The target was the bacterial pilus assembly protein PilZ.

Target sequence: MAEKRNINRYRKRLQLRFGENGPAHMAFTEDISESGLFIRTSRVYPPNTNLEIELLSIEDDELVNMKGVVMWAKAVPSALLRTAKKSGMGVKITNITSGEECYNKLLD

Starting nanobody, numbered sequentially along the chain: QVQLQESGGGLVQAGGSLRLSCAASGSIGIIQLTTWYRQAPGKQREWVATMTPKGRKNYASSVEGRFTLSRDNAKNTVYLQMNSLKPEDTAVYYCNLVAEEKEYWGQGTQVTVSS

Folding the sequences together gives this model.
Amino acid sequence: MAEKRNINRYRKRLQLRFGENGPAHMAFTEDISESGLFIRTSRVYPPNTNLEIELLSIEDDELVNMKGVVMWAKAVPSALLRTAKKSGMGVKITNITSGEECYNKLLD
Amino acid sequence: QVQLQESGGGLVQAGGSLRLSCAASGSIGIIQLTTWYRQAPGKQREWVATMTPKGRKNYASSVEGRFTLSRDNAKNTVYLQMNSLKPEDTAVYYCNLVAEEKEYWGQGTQVTVSS
């Protein structure tokens, strides 16, 4: 039986761009971890979509480039937009192509 | 009220150059990102280049080495120098600024590269 692993999640609102064919769409994170991001956006992709992501670290003035895969997507219907619920995606990081040290500093 | 104004687009022969400008009409606070996008007919909007507050730059692979971002803080203007233009660079180019977590868009400027 595989053991469940706890992953520390850090509530951070970080500006990013994401997309299937380059980081075209602006959004913000809800939280980040060693292995993933919660991207708060009304522009959601279905699970198993591969994404390119460009994350801004304002403190380090650096762009973190990464690839990920959508693990879950939640689209809030327009009738519910006045509630506290938010659309978004859980994205698993598959590769950090540049800025890995910068990303690791954000995990605090 | 802040408005973004793009300029510098037009018709150019392949191999030519254009310099796009994007000017903000007033104070928008601390700029977090300066970004150019483009959209060709029938295609989704494509990221072109991003510049950080202190001037670190990142480019799409399709334009790296040919396009250069710059900024003139005294004029509150950002530029995209486009060299060695190809017909596939034909698109409407949009300037985007994010300042204090607010997103501002220009109206777009047409770039047409003839073969």
């Amino acid at each position: 039986m595989a053991e469940k692993r706890n992953i520390n999640r850090y509530r951070k609102r970080l500006q990013l761009r994401f997309g299937e064919n380059g980081p075209a769409h602006m959004a913000f994170t809800e939280d980040i971890s060693e292995s993933g991001l919660f991207i708060r956006t009304s522009r959601v992709y279905p699970p198993n979509t591969n994404l390119e992501i460009e994350l801004l670290s304002i403190e380090d003035d650096e762009l973190v480039n990464m690839k990920g895969v959508v693990m879950w997507a939640k689209a809030v219907p327009s009738a519910l937009l006045r509630t506290a619920k938010k659309s978004g995606m859980g994205v698993k990081i598959t590769n950090i192509t540049s800025g890995e040290e910068c990303y690791n500093k954000l995990l605090d | 009220q802040v408005q973004l104004q793009e300029s510098g687009g037009g018709l150019v022969q392949a191999g030519g150059s254009l310099r796009l400008s994007c000017a903000a009409s007033g104070s928008i606070g601390i700029i977090q990102l300066t970004t150019w996008y483009r959209q060709a007919p029938g295609k989704q909007r494509e990221w072109v280049a991003t510049m950080t507050p202190k001037g670190r730059k990142n480019y799409a692979s399709s334009v790296e080495g040919r396009f250069t971002l710059s900024r003139d803080n005294a004029k509150n203007t950002v530029y995209l120098q486009m060299n060695s233009l190809k017909p596939e660079d034909t698109a409407v180019y949009y300037c985007n600024l994010v300042a204090e977590e607010k997103e501002y868009w220009g109206q777009g400027t047409q770039v047409t590269v003839s073969s």

All structures and changes in binding reported here were predicted, not measured.

The first step put alanine in place of Pro53 and arginine in place of Lys54 in CDR2, and serine in place of Val98 in CDR3. Pro53 had grazed the target's Asp61, Lys54 had lain against it with a backbone hydrogen bond, and Val98 had brushed the target's Gln15 and Arg17. The variant ranked better and became the running best. Ala53 gained a backbone hydrogen bond to Asp61, which proline cannot donate. Arg54 added a salt bridge to Asp61 and hydrogen bonds to the target backbone at Glu59 and Asp60, while Ser98 hydrogen-bonded to Gln15. Each substitution plausibly helped, but none could be credited alone.

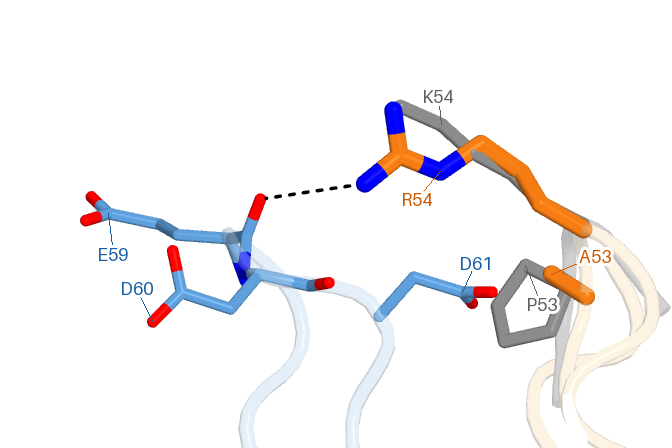
Arginine in place of Lys54 and alanine in place of Pro53 near target Glu59, Asp60 and Asp61, with old side chains gray, new ones orange and target residues blue. In every panel, a dashed line is a polar contact in that particular model; the text counts only contacts that most of the models share.

Next came methionine in place of Glu103, a CDR3 residue that had formed a salt bridge with the target's Arg17 and rested against its Met26. Predicted binding was weaker, and the substitution was dropped. Methionine kept the Met26 contact but not the salt bridge, the likely cost.

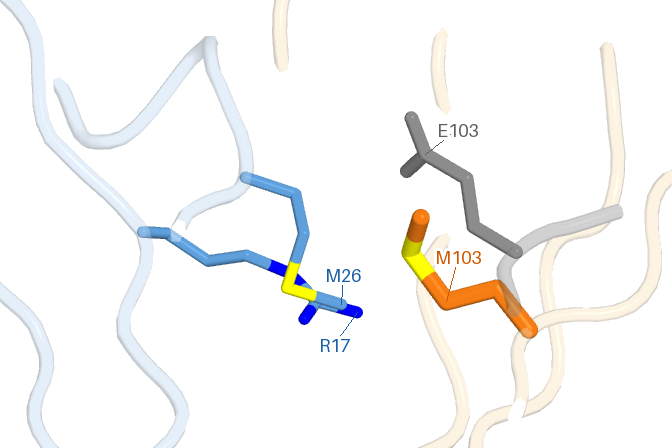
Methionine in place of Glu103, with target Arg17 and Met26.

The third step combined asparagine in place of Gln32, methionine in place of Thr50 and tyrosine in place of Ala53. On the target, Gln32 had skimmed Leu56 and Ile58, Thr50 had touched Leu63 and hydrogen-bonded to Glu54, and Ala53 had bonded through its backbone to Asp61. The set ranked far worse and was discarded. No reliable complex emerged; added bulk in CDR2 was a possible but untested cause.

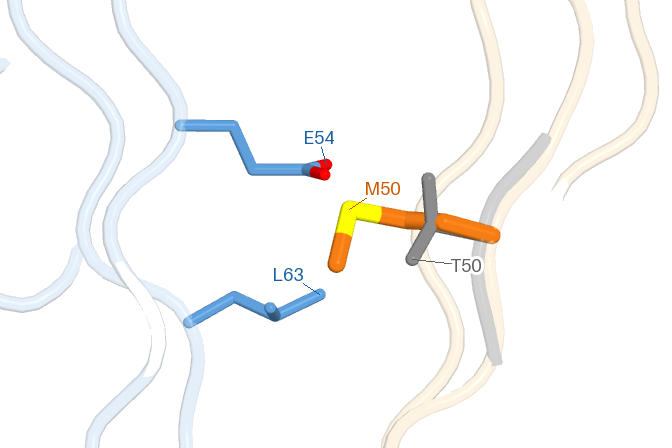
Methionine in place of Thr50, overlaid on the earlier design's pose, with target Glu54 and Leu63.

Step four introduced tryptophan in place of Asn58, which had contacted the target's Leu63 and hydrogen-bonded to its Asn65 from CDR2. The calculation strongly disfavored it, and it was not kept. The binder could not be placed with confidence, perhaps because the large ring did not fit this polar site.

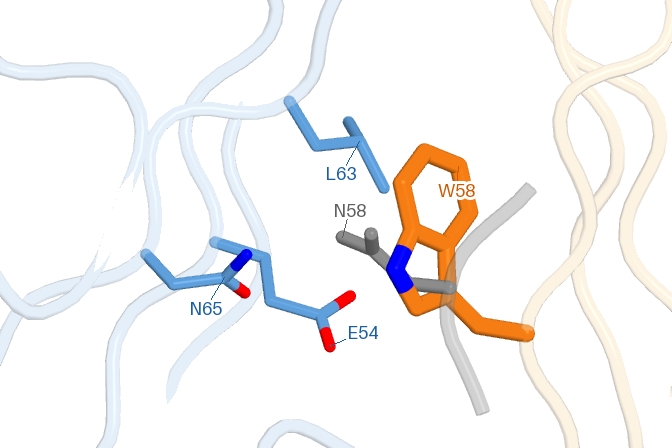
Tryptophan in place of Asn58, with target Glu54, Leu63 and Asn65.

Asparagine in place of Thr50 then altered the residue lying against the target's Glu54 and Leu63. This ranked worse, so threonine stayed. The hydrogen bond to Glu54 survived, but the close packing did not, and the binder's Arg56 and Asn58 lost polar links to target Glu62 and Asn65. Threonine's branched shape probably helped seat CDR2.

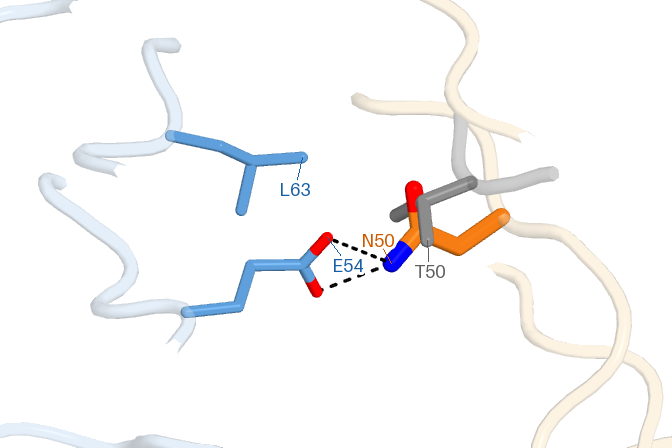
Asparagine in place of Thr50, with target Glu54 and Leu63.

Step six brought histidine in place of Arg56, tyrosine in place of Asn96 and tryptophan in place of Glu103. Arg56, in CDR2, had paired with the target's Glu62, while the other two, in CDR3, had engaged its Arg17. Predicted binding was much weaker, and all were rejected. No dependable pose was found. Replacing both Arg17 partners with bulky rings may have been responsible, although the effects were not separated.

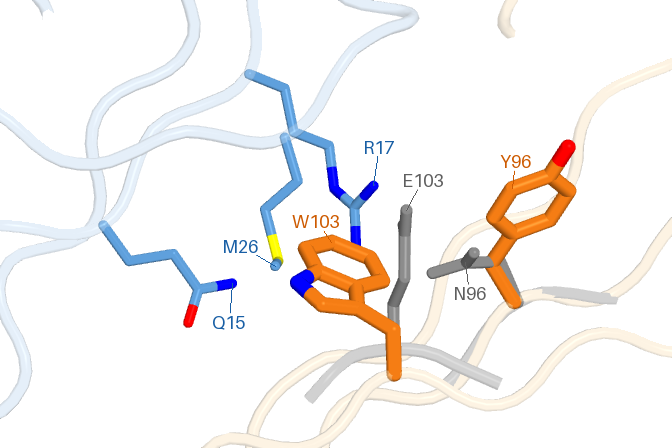
Tryptophan in place of Glu103 and tyrosine in place of Asn96, overlaid on the earlier design's pose, with target Gln15, Arg17 and Met26.

The seventh step placed glutamate in place of Gln32, a CDR1 residue in only marginal contact with the target's Leu56 and Ile58. It was computed to be favorable and entered the running best. Glu32 hydrogen-bonded to the target's Gln15, although the binder's Tyr37 lost its bond to Arg17. The carboxylate, a strong hydrogen-bond acceptor, probably made a peripheral position useful.

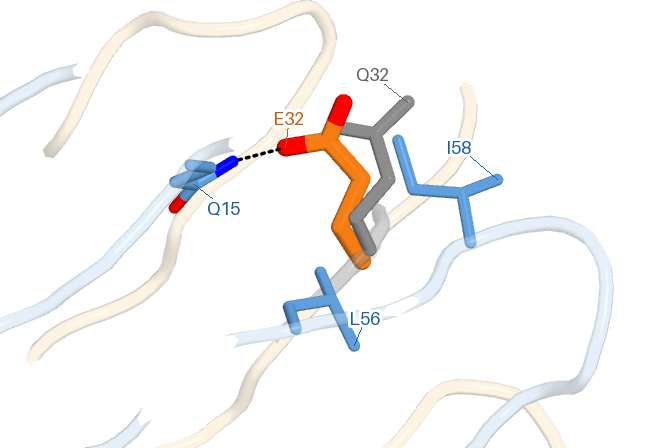
Glutamate in place of Gln32, with target Gln15, Leu56 and Ile58.

Leucine in place of Thr52 followed, at a CDR2 position that had hydrogen-bonded to the target's Asp61 and nestled against its Leu63. The variant ranked far worse and was set aside. Its binding mode was uncertain; leucine lacks the hydroxyl and may also have been too large.

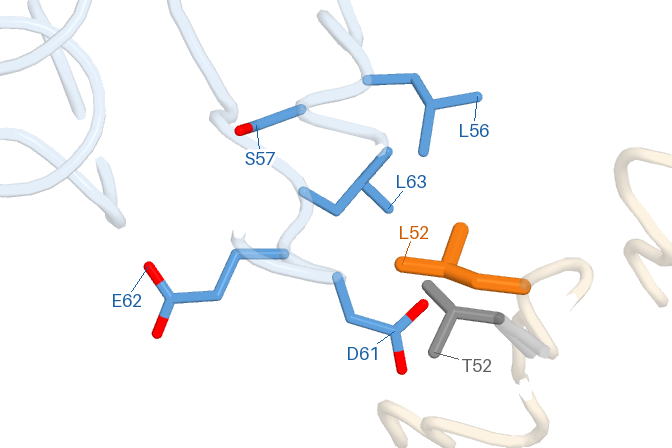
Leucine in place of Thr52, with target Leu56, Ser57, Asp61, Glu62 and Leu63.

Step nine tested asparagine in place of Arg54, which now lay against the target's Asp61 and held it through a backbone hydrogen bond. This was predicted to diminish binding, and arginine was retained. Both contacts persisted and so did not explain the result. Loss of positive charge beside the acidic target stretch from Glu59 to Glu62 was a plausible reason.

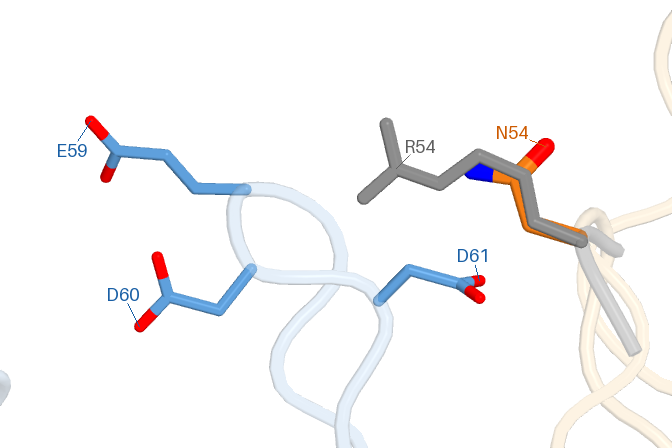
Asparagine in place of Arg54, with target Glu59, Asp60 and Asp61.

The tenth step used glycine in place of Glu103, the partner of the target's Arg17 and Met26. It was computed to be highly unfavorable and was abandoned. No trustworthy complex formed in the model, presumably because glycine offered neither the charge nor the packing that even methionine had preserved.

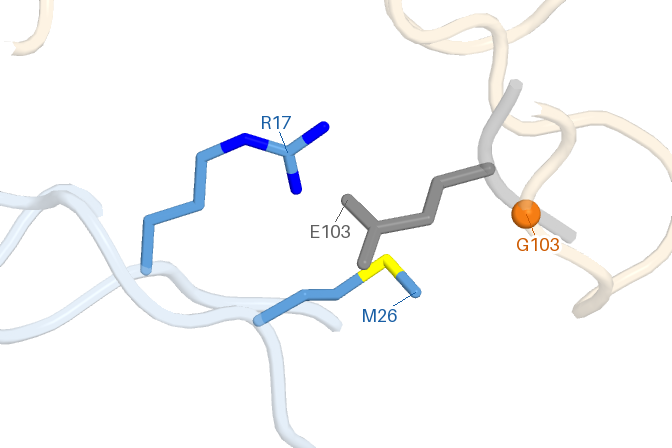
Glycine in place of Glu103, with target Arg17 and Met26.

Step eleven combined glycine in place of Thr52, tyrosine in place of Arg56 and threonine in place of Glu101. Thr52 had bonded to the target's Asp61, Arg56 had paired with its Glu62, and Glu101 in CDR3 had paired with its Arg13 while touching Phe28. The calculation heavily disfavored the set, leaving the running best unchanged. The pose was unresolved, possibly because polar anchors were removed from two loops at once, and no single substitution could be blamed.

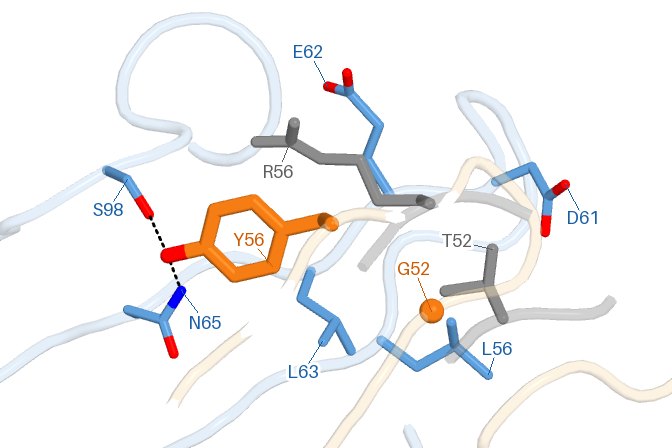
Tyrosine in place of Arg56 and glycine in place of Thr52, with target residues including Asp61, Glu62, Leu63 and Asn65.

Aspartate in place of Glu103 next shortened the side chain that reached the target's Arg17 and Met26. It ranked far worse and was not adopted. The model gave no credible pose despite the conserved charge. Together with the milder loss from methionine, this suggested that length mattered here at least as much as charge.

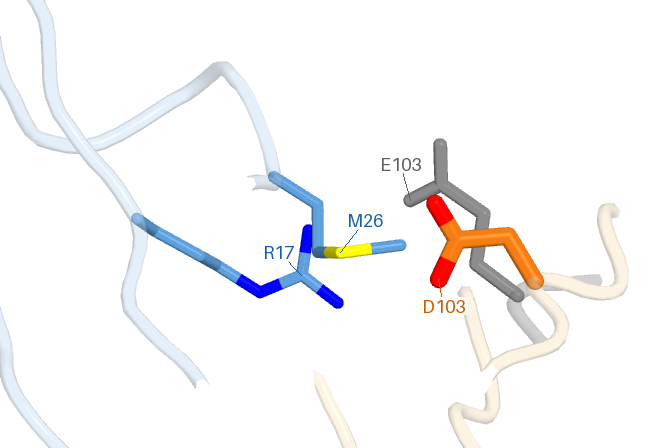
Aspartate in place of Glu103, with target Arg17 and Met26.

In step thirteen, glycine in place of Asn96 removed an amide that had hydrogen-bonded to the target's Arg17. Predicted binding was far weaker, so asparagine remained. The complex could not be modelled reliably, which may have reflected the lost bond or a more flexible CDR3 base.

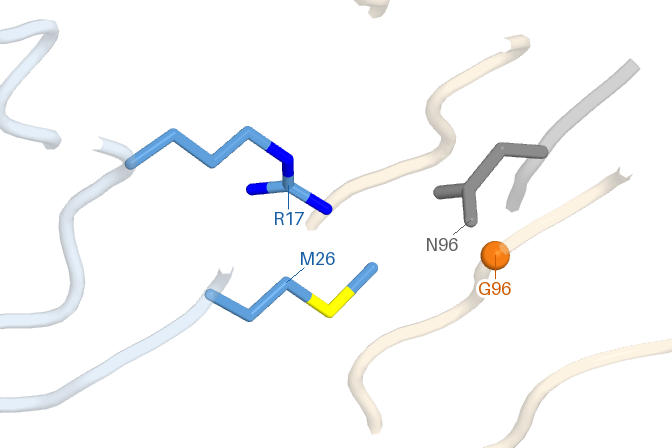
Glycine in place of Asn96, with target Arg17 and Met26.

Glutamate in place of Arg54 then reversed the charge next to the target's Asp61. This was computed to be very unfavorable and was discarded. No convincing pose remained. The order of arginine, then neutral asparagine, then glutamate fitted an electrostatic preference set by the target's acidic patch.

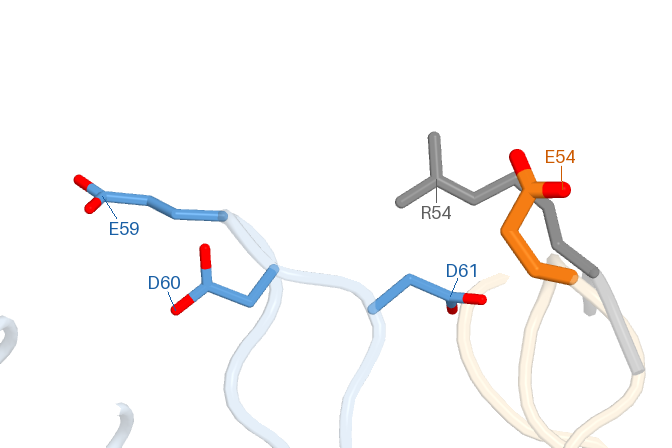
Glutamate in place of Arg54, with target Glu59, Asp60 and Asp61.

Step fifteen introduced tyrosine in place of Thr35, a CDR1 residue that had scarcely reached the target's Arg17. It was predicted to boost binding greatly and was carried into the running best. The ring lay against the target's Arg17, Pro23 and Glu54, and the residue hydrogen-bonded to Glu54. Tyrosine apparently filled space that threonine had left empty while also satisfying a polar group.

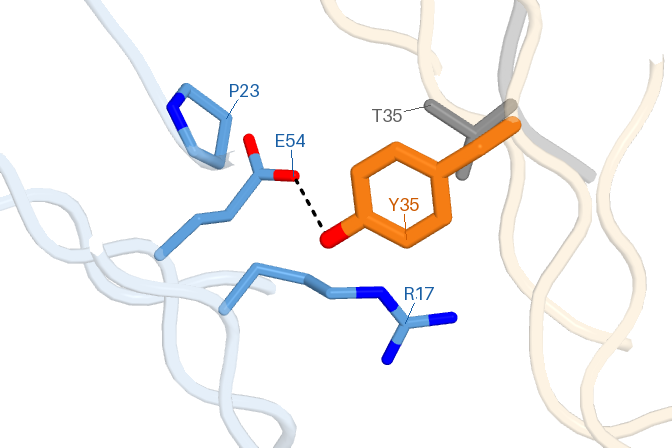
Tyrosine in place of Thr35, with target Arg17, Pro23 and Glu54.

Step sixteen examined histidine in place of Arg56 on its own. The arginine had contacted the target's Glu62 and Leu63 and formed a salt bridge with the former. The ranking was essentially unchanged, and arginine was kept. Histidine touched only Leu63, so the salt bridge appeared dispensable. This hinted that the CDR3 substitutions had driven the loss in step six, although the background differed.

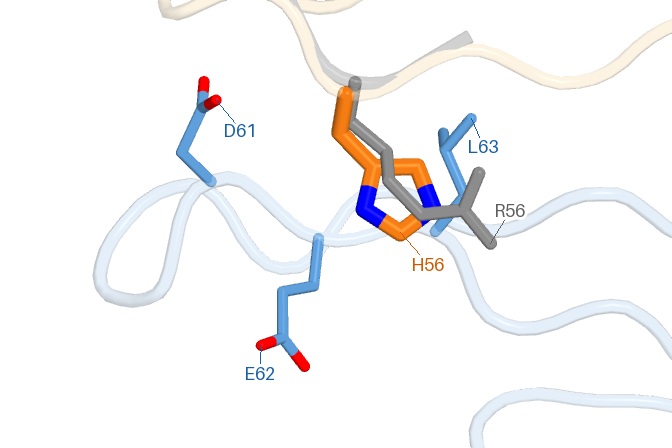
Histidine in place of Arg56, with target Asp61, Glu62 and Leu63.

The best design overall came from step fifteen and carried Glu32, Tyr35, Ala53, Arg54 and Ser98. It ranked far better than the start, and its interface was predicted with confidence.

Final sequence: QVQLQESGGGLVQAGGSLRLSCAASGSIGIIELTYWYRQAPGKQREWVATMTARGRKNYASSVEGRFTLSRDNAKNTVYLQMNSLKPEDTAVYYCNLSAEEKEYWGQGTQVTVSS

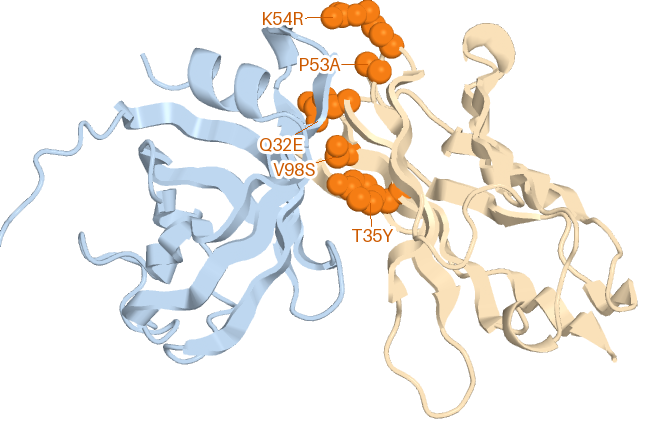
The final complex, with the target pale blue, the binder pale orange and side chains that differ from the start as orange spheres.

The predictions favored a binder that covered the target's strands with well-fitted polar side chains and complemented its acidic patch. In CDR1, they favored tyrosine at 35 against target Arg17, Pro23 and Glu54, and glutamate at 32 for Gln15. In CDR2, they favored small hydroxyl-bearing threonines at 50 and 52, asparagine at 58 and a positive charge at 54, while 56 tolerated histidine. In CDR3, they favored asparagine at 96 for Arg17 and glutamate at 103 beside Met26, even though the latter's salt bridge was absent from the final model. The binder's Leu33, Tyr37, Trp47 and Glu101 also made contact but were never varied alone. The substitutions to avoid were leucine at 52 or tryptophan at 58, an acid at 54, and shortened side chains at 96 or 103.